Mutating a minibinder against a JAB domain-containing protein

The target is a JAB domain-containing protein from unclassified Xanthomonadaceae, possibly a single domain of it: MLYDFENHYLLDFIPDGAIESGWLNPQCTCPKTAEETEAWVDAIASNMAKEIKSKPDYLEVEYVGVIYRHTDGQIKAGVILQGSSKNAPLGRAITESGTTPEMIMAVIHNHPEKSFSSGDKEKMINTLPSEGDWKNAEYLFKERESGITYYIIGTDHKIREYEYEDREEWIRKLVRLRTGSGNRRLVPTPSIPDDLPPPNPCPIHGESP

The starting design is a minibinder of 64 residues: MKEILKIIEKLIEKAKSEEEFSKIYVKIRMLEPNKEELGLSEEEVEEIYEEFFDAYEEYVEENQ

The two are predicted to dock like this:
Amino acid sequence: MLYDFENHYLLDFIPDGAIESGWLNPQCTCPKTAEETEAWVDAIASNMAKEIKSKPDYLEVEYVGVIYRHTDGQIKAGVILQGSSKNAPLGRAITESGTTPEMIMAVIHNHPEKSFSSGDKEKMINTLPSEGDWKNAEYLFKERESGITYYIIGTDHKIREYEYEDREEWIRKLVRLRTGSGNRRLVPTPSIPDDLPPPNPCPIHGESP
Amino acid sequence: MKEILKIIEKLIEKAKSEEEFSKIYVKIRMLEPNKEELGLSEEEVEEIYEEFFDAYEEYVEENQ
Repeated sequence: MLYDFENHYLLDFIPDGAIESGWLNPQCTCPKTAEETEAWVDAIASNMAKEIKSKPDYLEVEYVGVIYRHTDGQIKAGVILQGSSKNAPLGRAITESGTTPEMIMAVIHNHPEKSFSSGDKEKMINTLPSEGDWKNAEYLFKERESGITYYIIGTDHKIREYEYEDREEWIRKLVRLRTGSGNRRLVPTPSIPDDLPPPNPCPIHGESP
Repeated sequence: MKEILKIIEKLIEKAKSEEEFSKIYVKIRMLEPNKEELGLSEEEVEEIYEEFFDAYEEYVEENQ
């Protein structure tokens, strides 16, 4: 797909009287299905991940951001805040983005190297949500009463998505990895492309959701 | 087998990097919302997902 950013800008420029003259009405480009909505959130997350990866210390400390449904109906990226080597200020990220927990669709943060010891198992664990991440997801799920997506940027510089509804499977896999000797069956979700274009504003509803 | 599935299968067979699997993943994810237009059954979409995840699992195991 090419949501051509320039094509969306061209569609936003409609001369006065074009509709009355039979000029083609611009079509709504907002996501209409759950799958299209997920693709929009992925694109926002991919671009937020680029910002996090641009921080000189992102392998040393956690950064966190949220993706939320704005009161105008659009899906927006929140602010990205710096945390510590062990945690990130999710509550502040929500508040400083001007939103509330029930509007949060997704959380994105990185897992720095200092959070994990070296080794093959620890590198695999680095690609997964932590127990704390699932507790935050549970909190947001209860407030929103809808699905919550967690995006993890591992030390492999890849962004991966995890759905709260799949948490029991991922928690089970993590426990097996930590307690099992020679377990080689942990496979994280596939990563999301680093080069997803940012969502373009809907020509009818303005800024991208 | 539909041509789109054959193309995806060839991409899966050739994939050798996380980046390549990542691009295939997003293509497969768009099959469901376009299933009717593409003439795909639910079973065909499930089969290509299974094939993809089997290949990705092998890739991850070889590169851990």

Much of the site lies along a target loop running from R185 to L196. This loop offers nonpolar surfaces at V187, P190 and P193, and hydrogen-bonding groups at S191 and along its backbone. Charged target residues complete the site: E35, E36, E38 and D42 in helical structure, and K158, R160 and E161 in strand.

The binder meets the site mainly with its second and third helices. On the second, E18 and S22 hydrogen-bond to target S191, Y25 and V26 rest against the loop's prolines, R29 pairs with acidic side chains, and P33 touches target E35. On the third, F52, F53, Y56, E57 and V60 together cover target P190 and V187. All effects on binding described here, like the structures behind them, are computed estimates that experiments would have to confirm. Each mutant is compared with the reference, meaning the best design so far, which at first is the starting design.

The first mutant combines K23M and Y56L, and the modelled interface deteriorates sharply. In the reference, binder K23 on the second helix only grazes target P193 and D195, while binder Y56 on the third lies against target V187 and P190. The mutant cannot be placed reliably on the target, so there are no new contacts to read. Leucine may fail to replace the broad face that an aromatic ring presents to proline, but the two mutations come together and neither can be blamed alone. Both are dropped.

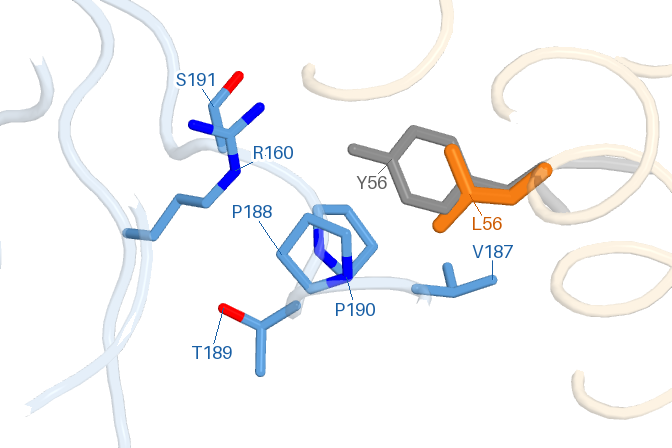
Y56L, overlaid on the reference pose near target V187, P190 and their neighbours, with the old side chain in gray, the new one in orange and target residues in blue. Dashes in these pictures mark polar contacts in a single prediction; the description keeps to bonds found in a majority of the models.

With Q64F, at the binder's C-terminus, the modelled interface is essentially unchanged in quality. The glutamine hydrogen-bonds to the backbone of target L186, whereas the phenylalanine settles against target M124 and T127. The pose shifts as well, bringing binder I4 onto target F5 and forming salt bridges from binder K23 to target D195 and from binder E61 to target R185. New contacts need not add up to a better design, and the reference keeps Q64.

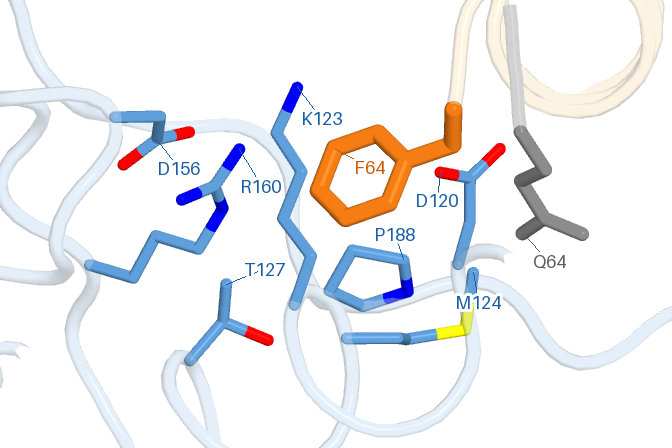
Q64F, with the old binder overlaid on the new pose, among target residues including K123, M124 and T127.

E32T, on the second helix, makes the modelled interface deteriorate severely. Binder E32 has only a glancing contact with target E35, and removing an acid beside another acid might seem harmless. Yet the threonine mutant has no dependable pose. The contacts do not explain this, although threonine's branching at the beta carbon generally suits helices poorly. The mutation is discarded.

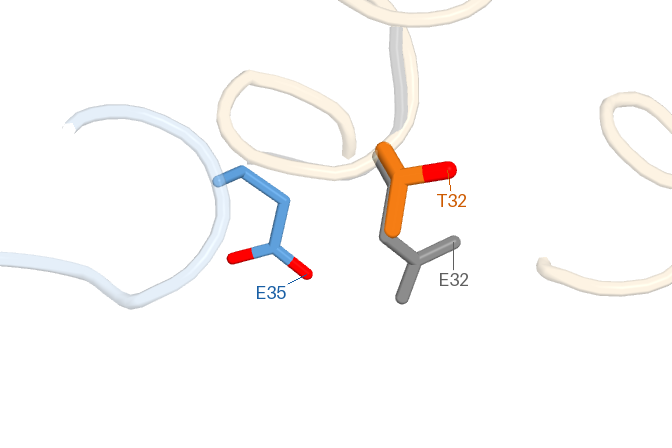
E32T, overlaid on the reference pose beside target E35.

When E57W and Q64M are made together, the modelled interface deteriorates. Binder E57, on the third helix, had rested against target V187, and binder Q64 had made its hydrogen bond to target L186. The mutant's placement is too uncertain to say what replaces them. Tryptophan adds considerable bulk and methionine lacks glutamine's amide, so either could contribute, and neither is retained.

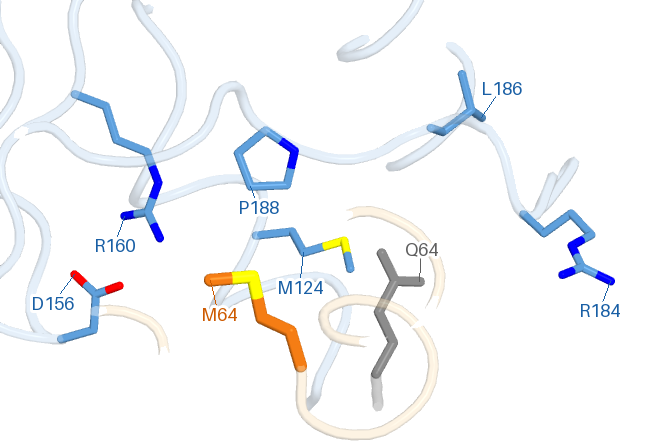
Q64M, with surrounding target residues including M124, R184, L186 and P188.

Y56W on its own brings a large deterioration in the modelled interface. The binder's tyrosine fits against target V187 and P190, but with tryptophan no trustworthy pose emerges. Aromatic character is evidently not enough here. The larger ring system may be the wrong shape for this stretch of loop, and it also lacks the tyrosine hydroxyl. Y56 stays.

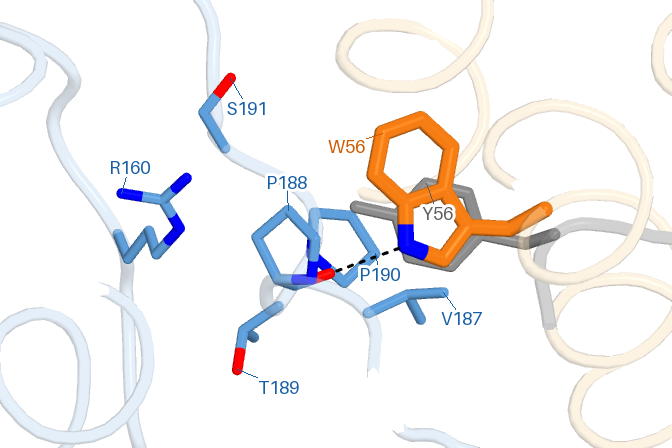
Y56W beside target R160 and the loop from V187 to S191.

The next mutant carries S22K, and its modelled interface deteriorates greatly. From the second helix, binder S22 hydrogen-bonds to both the backbone and the side chain of target S191 and touches target P193. The lysine mutant cannot be positioned with confidence. A serine makes such bonds close to its own backbone, so a long, charged replacement probably loses them and crowds the loop. The serine is kept.

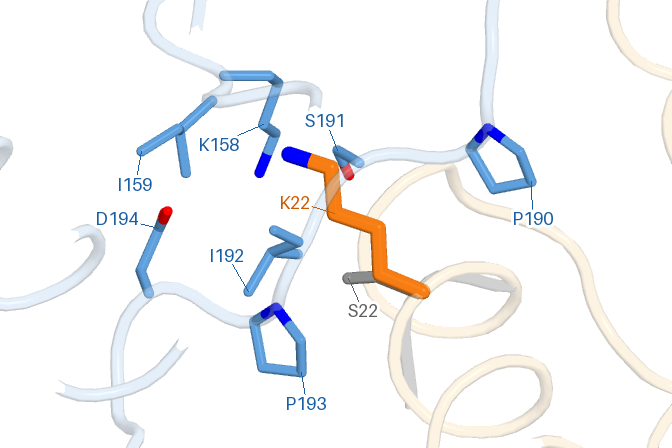
S22K, overlaid on the reference pose near target K158, I159 and the loop from P190 to D194.

E32K reverses a charge on the second helix, and the modelled interface deteriorates by a wide margin. On paper, lysine could turn the faint contact between binder E32 and target E35 into a salt bridge, but there is no credible pose in which to see one. As with threonine, the contacts leave the loss unexplained. Charge matching alone is a poor guide in this case, and the reference stands.

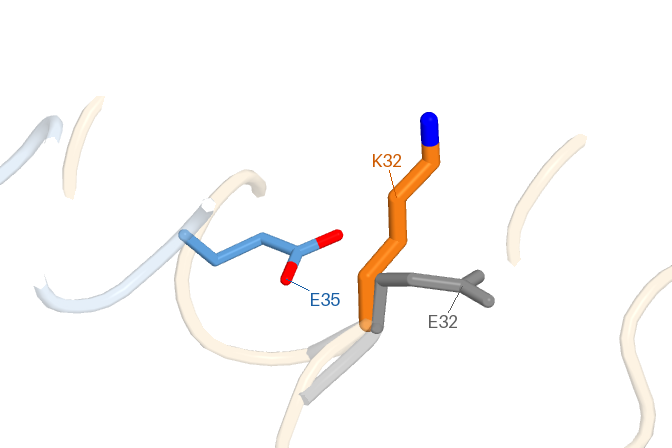
E32K, overlaid on the reference pose next to target E35.

Pairing Y56F with Q64Y causes a steep deterioration of the modelled interface. The mutant has no reliable placement, leaving the fate of the old contacts with target V187, P190 and L186 unknown. Phenylalanine removes only the hydroxyl at binder position 56, while tyrosine puts a ring in place of the amide at position 64. Since Q64F was tolerated, suspicion leans toward the missing hydroxyl, but Y56F is not tested alone. Neither mutation goes forward.

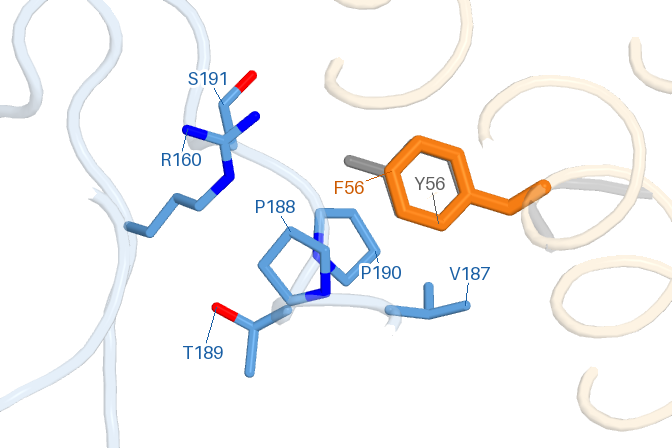
Y56F, overlaid on the reference pose alongside target R160 and V187 through S191.

Under Y25E and F52D together, the modelled interface deteriorates drastically. Binder Y25 and F52 converge from the second and third helices onto target P190, and the mutant yields no convincing pose. Two carboxylates are poor partners for a nonpolar proline ring: they are costly to bury and may repel each other. That is a plausible reason for the loss, though the share of each mutation is unknown. Both aromatic residues remain.

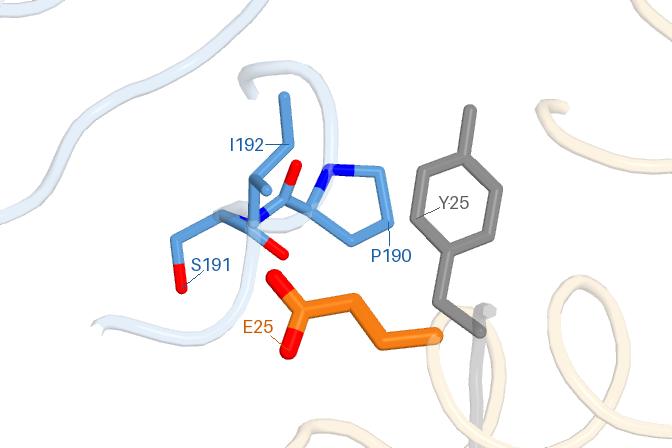
Y25E, overlaid on the reference pose by target P190, S191 and I192.

With R29K, on the second helix, the modelled interface improves. Binder R29 forms salt bridges with target E38, D42 and E161, and K29 keeps the same partners. A positive charge suits this acidic cluster, and lysine's compact ammonium group may fit it more easily than arginine's broad guanidinium, although the contacts themselves do not distinguish them. This mutant becomes the reference.

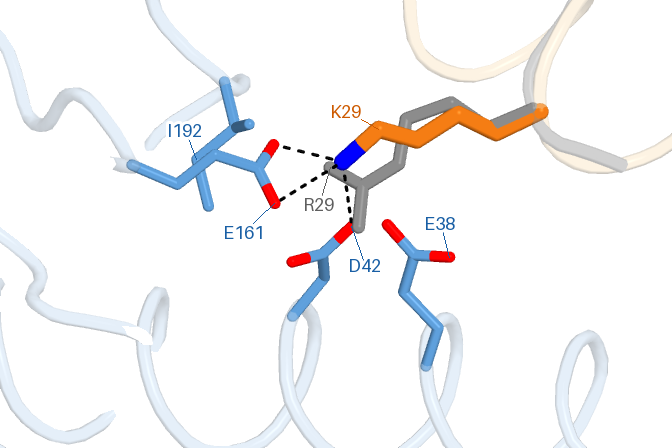
R29K, with the old binder overlaid on the new pose, among target E38, D42, E161 and I192.

Adding E18M to this reference makes the modelled interface deteriorate sharply. Binder E18, on the second helix, forms a salt bridge with target R160, hydrogen-bonds to the backbone and side chain of target S191, and lies against target K158. With methionine, the pose becomes uncertain. Its side chain has comparable reach but no carboxylate, which suggests that the polar bonds are what matter here. E18 is retained.

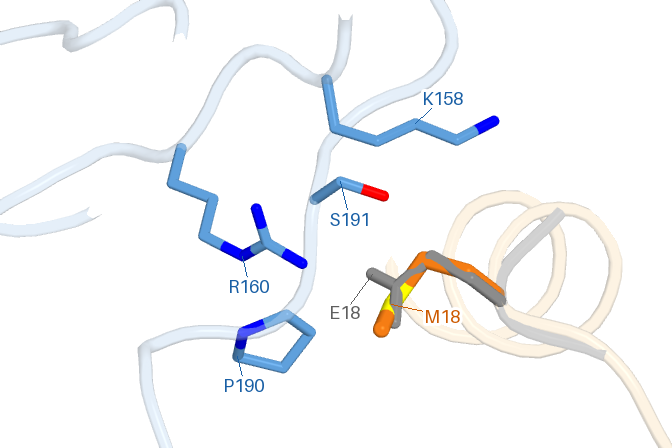
E18M, overlaid on the reference pose near target K158, R160, P190 and S191.

For Y25H, the modelled interface deteriorates. In the reference, binder Y25 contacts target P190 and I192. Histidine still touches P190 and adds hydrogen bonds to the backbone of target P190 and S191, but it gives up I192. Nearby, binder S22 loses its hydrogen bond to the backbone of target S191 and gains a packing contact with that residue. The new bonds seem not to repay the smaller nonpolar surface and the disturbed neighbour, so the tyrosine stays.

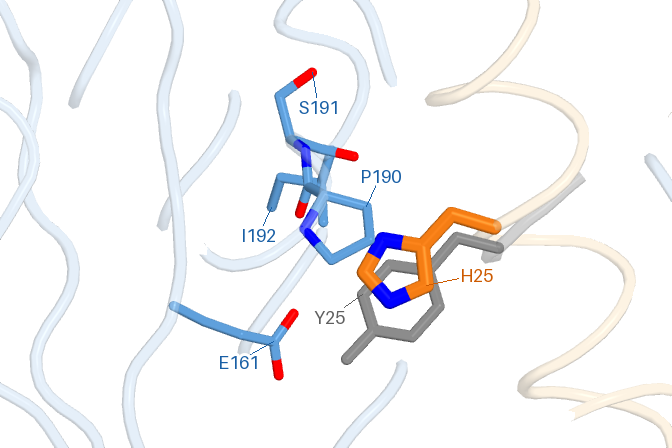
Y25H with target E161, P190, S191 and I192.

P33A improves the modelled interface. Binder P33 touches target E35 and E36 in the reference, whereas alanine touches only E35, and elsewhere binder I7 gains a contact with target F5. The local contacts hardly account for a gain. Position 33 lies in the second helix, where proline cannot donate a backbone hydrogen bond, so alanine may allow a more regular helix. P33A joins R29K in the reference.

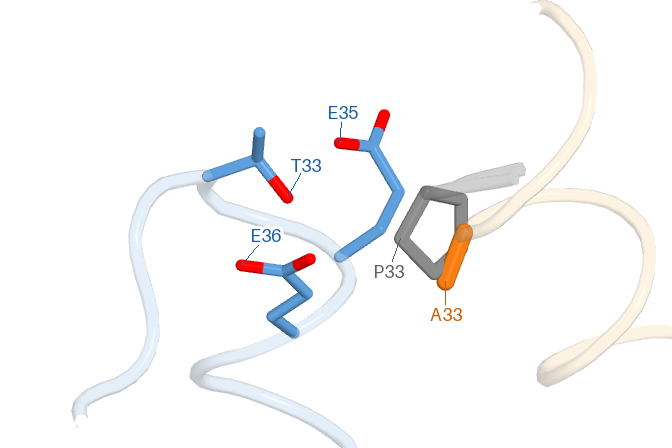
P33A beside target T33, E35 and E36.

E32N and E61L arrive together, and the modelled interface improves. Binder E32 now sits against the like-charged target E35, and the neutral asparagine only brushes it. On the third helix, binder E61 touches target R185, while L61 lies against both R185 and V187 and hydrogen-bonds to R185 through its own backbone. Binder K35 also gains a salt bridge with target E35 and binder A33 reaches target E36, while binder I7 and I8 lose contact with target F5.

Less repulsion and better nonpolar packing are both reasonable explanations, but neither mutation is isolated. E32T and E32K also removed the acid and fared badly, albeit before R29K and P33A were present, so losing that charge is no general recipe. Both E32N and E61L are carried forward.

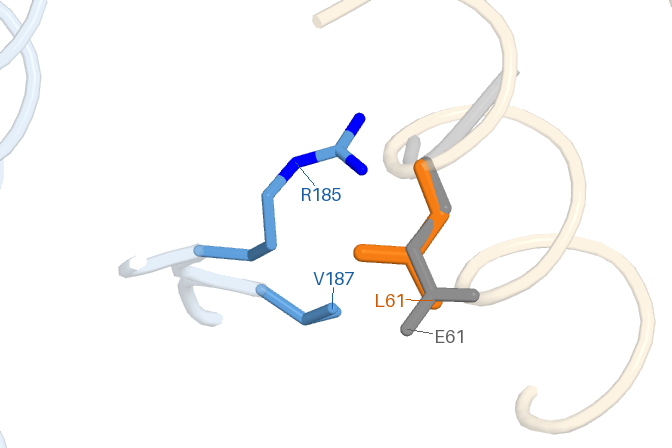
E61L with target R185 and V187.

With Y56P, the modelled interface deteriorates severely. Binder Y56 by now covers target V187, T189 and P190, and the proline mutant cannot be placed reliably. Proline removes the ring that makes these contacts and probably distorts the third helix too. Every mutant that replaces this tyrosine does far worse, consistent with a need for its particular shape and chemistry. The mutation is rejected.

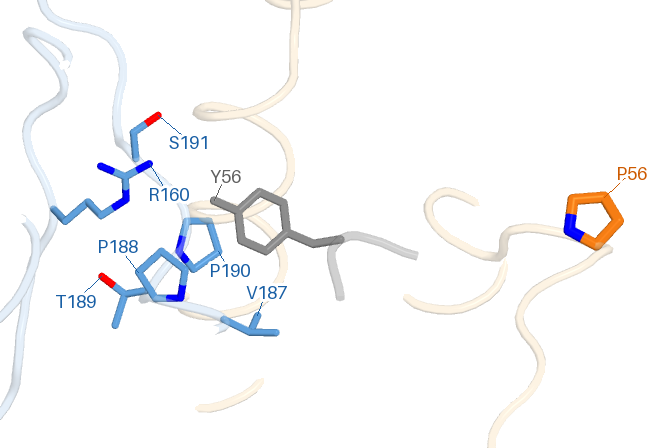
Y56P, overlaid on the reference pose near target residues including V187, T189 and P190.

The best design overall carries R29K, E32N, P33A and E61L. Its modelled interface is greatly improved over the start and is predicted with confidence.

Its sequence is: MKEILKIIEKLIEKAKSEEEFSKIYVKIKMLNANKEELGLSEEEVEEIYEEFFDAYEEYVLENQ

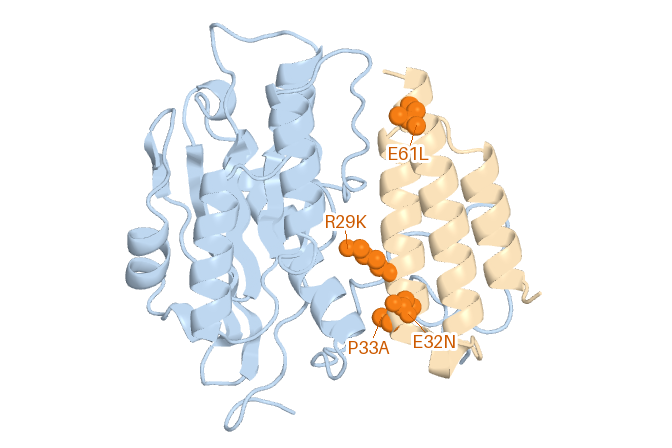
The whole final complex, with the target in pale blue, the binder in pale orange and the side chains that differ from the start as orange spheres.

The predictions favor a binder that covers the target loop with nonpolar side chains and secures it with well-placed polar ones. Binder Y25, F52, F53 and Y56 surround target P190 with aromatic rings, with tyrosine preferred at 25 and 56 among the residues tried. Binder V26 meets target P193 and L196, while E57, V60 and L61 join Y56 around target V187. The polar anchors are an acid at binder position 18, for target R160 and S191, and a small hydrogen-bonding residue at 22. The target's acidic cluster of E38, D42 and E161 is met by a positive charge at binder position 29, preferably lysine.

Toward the edges, the predictions favor alanine over proline at binder position 33, and asparagine at 32 together with leucine at 61, while position 64 accepts glutamine or phenylalanine. They disfavor a pair of acids against target P190, a long charged side chain at binder position 22, loss of the carboxylate at 18, histidine at 25, replacement of Y56 and, at least in the starting background, threonine or lysine at 32.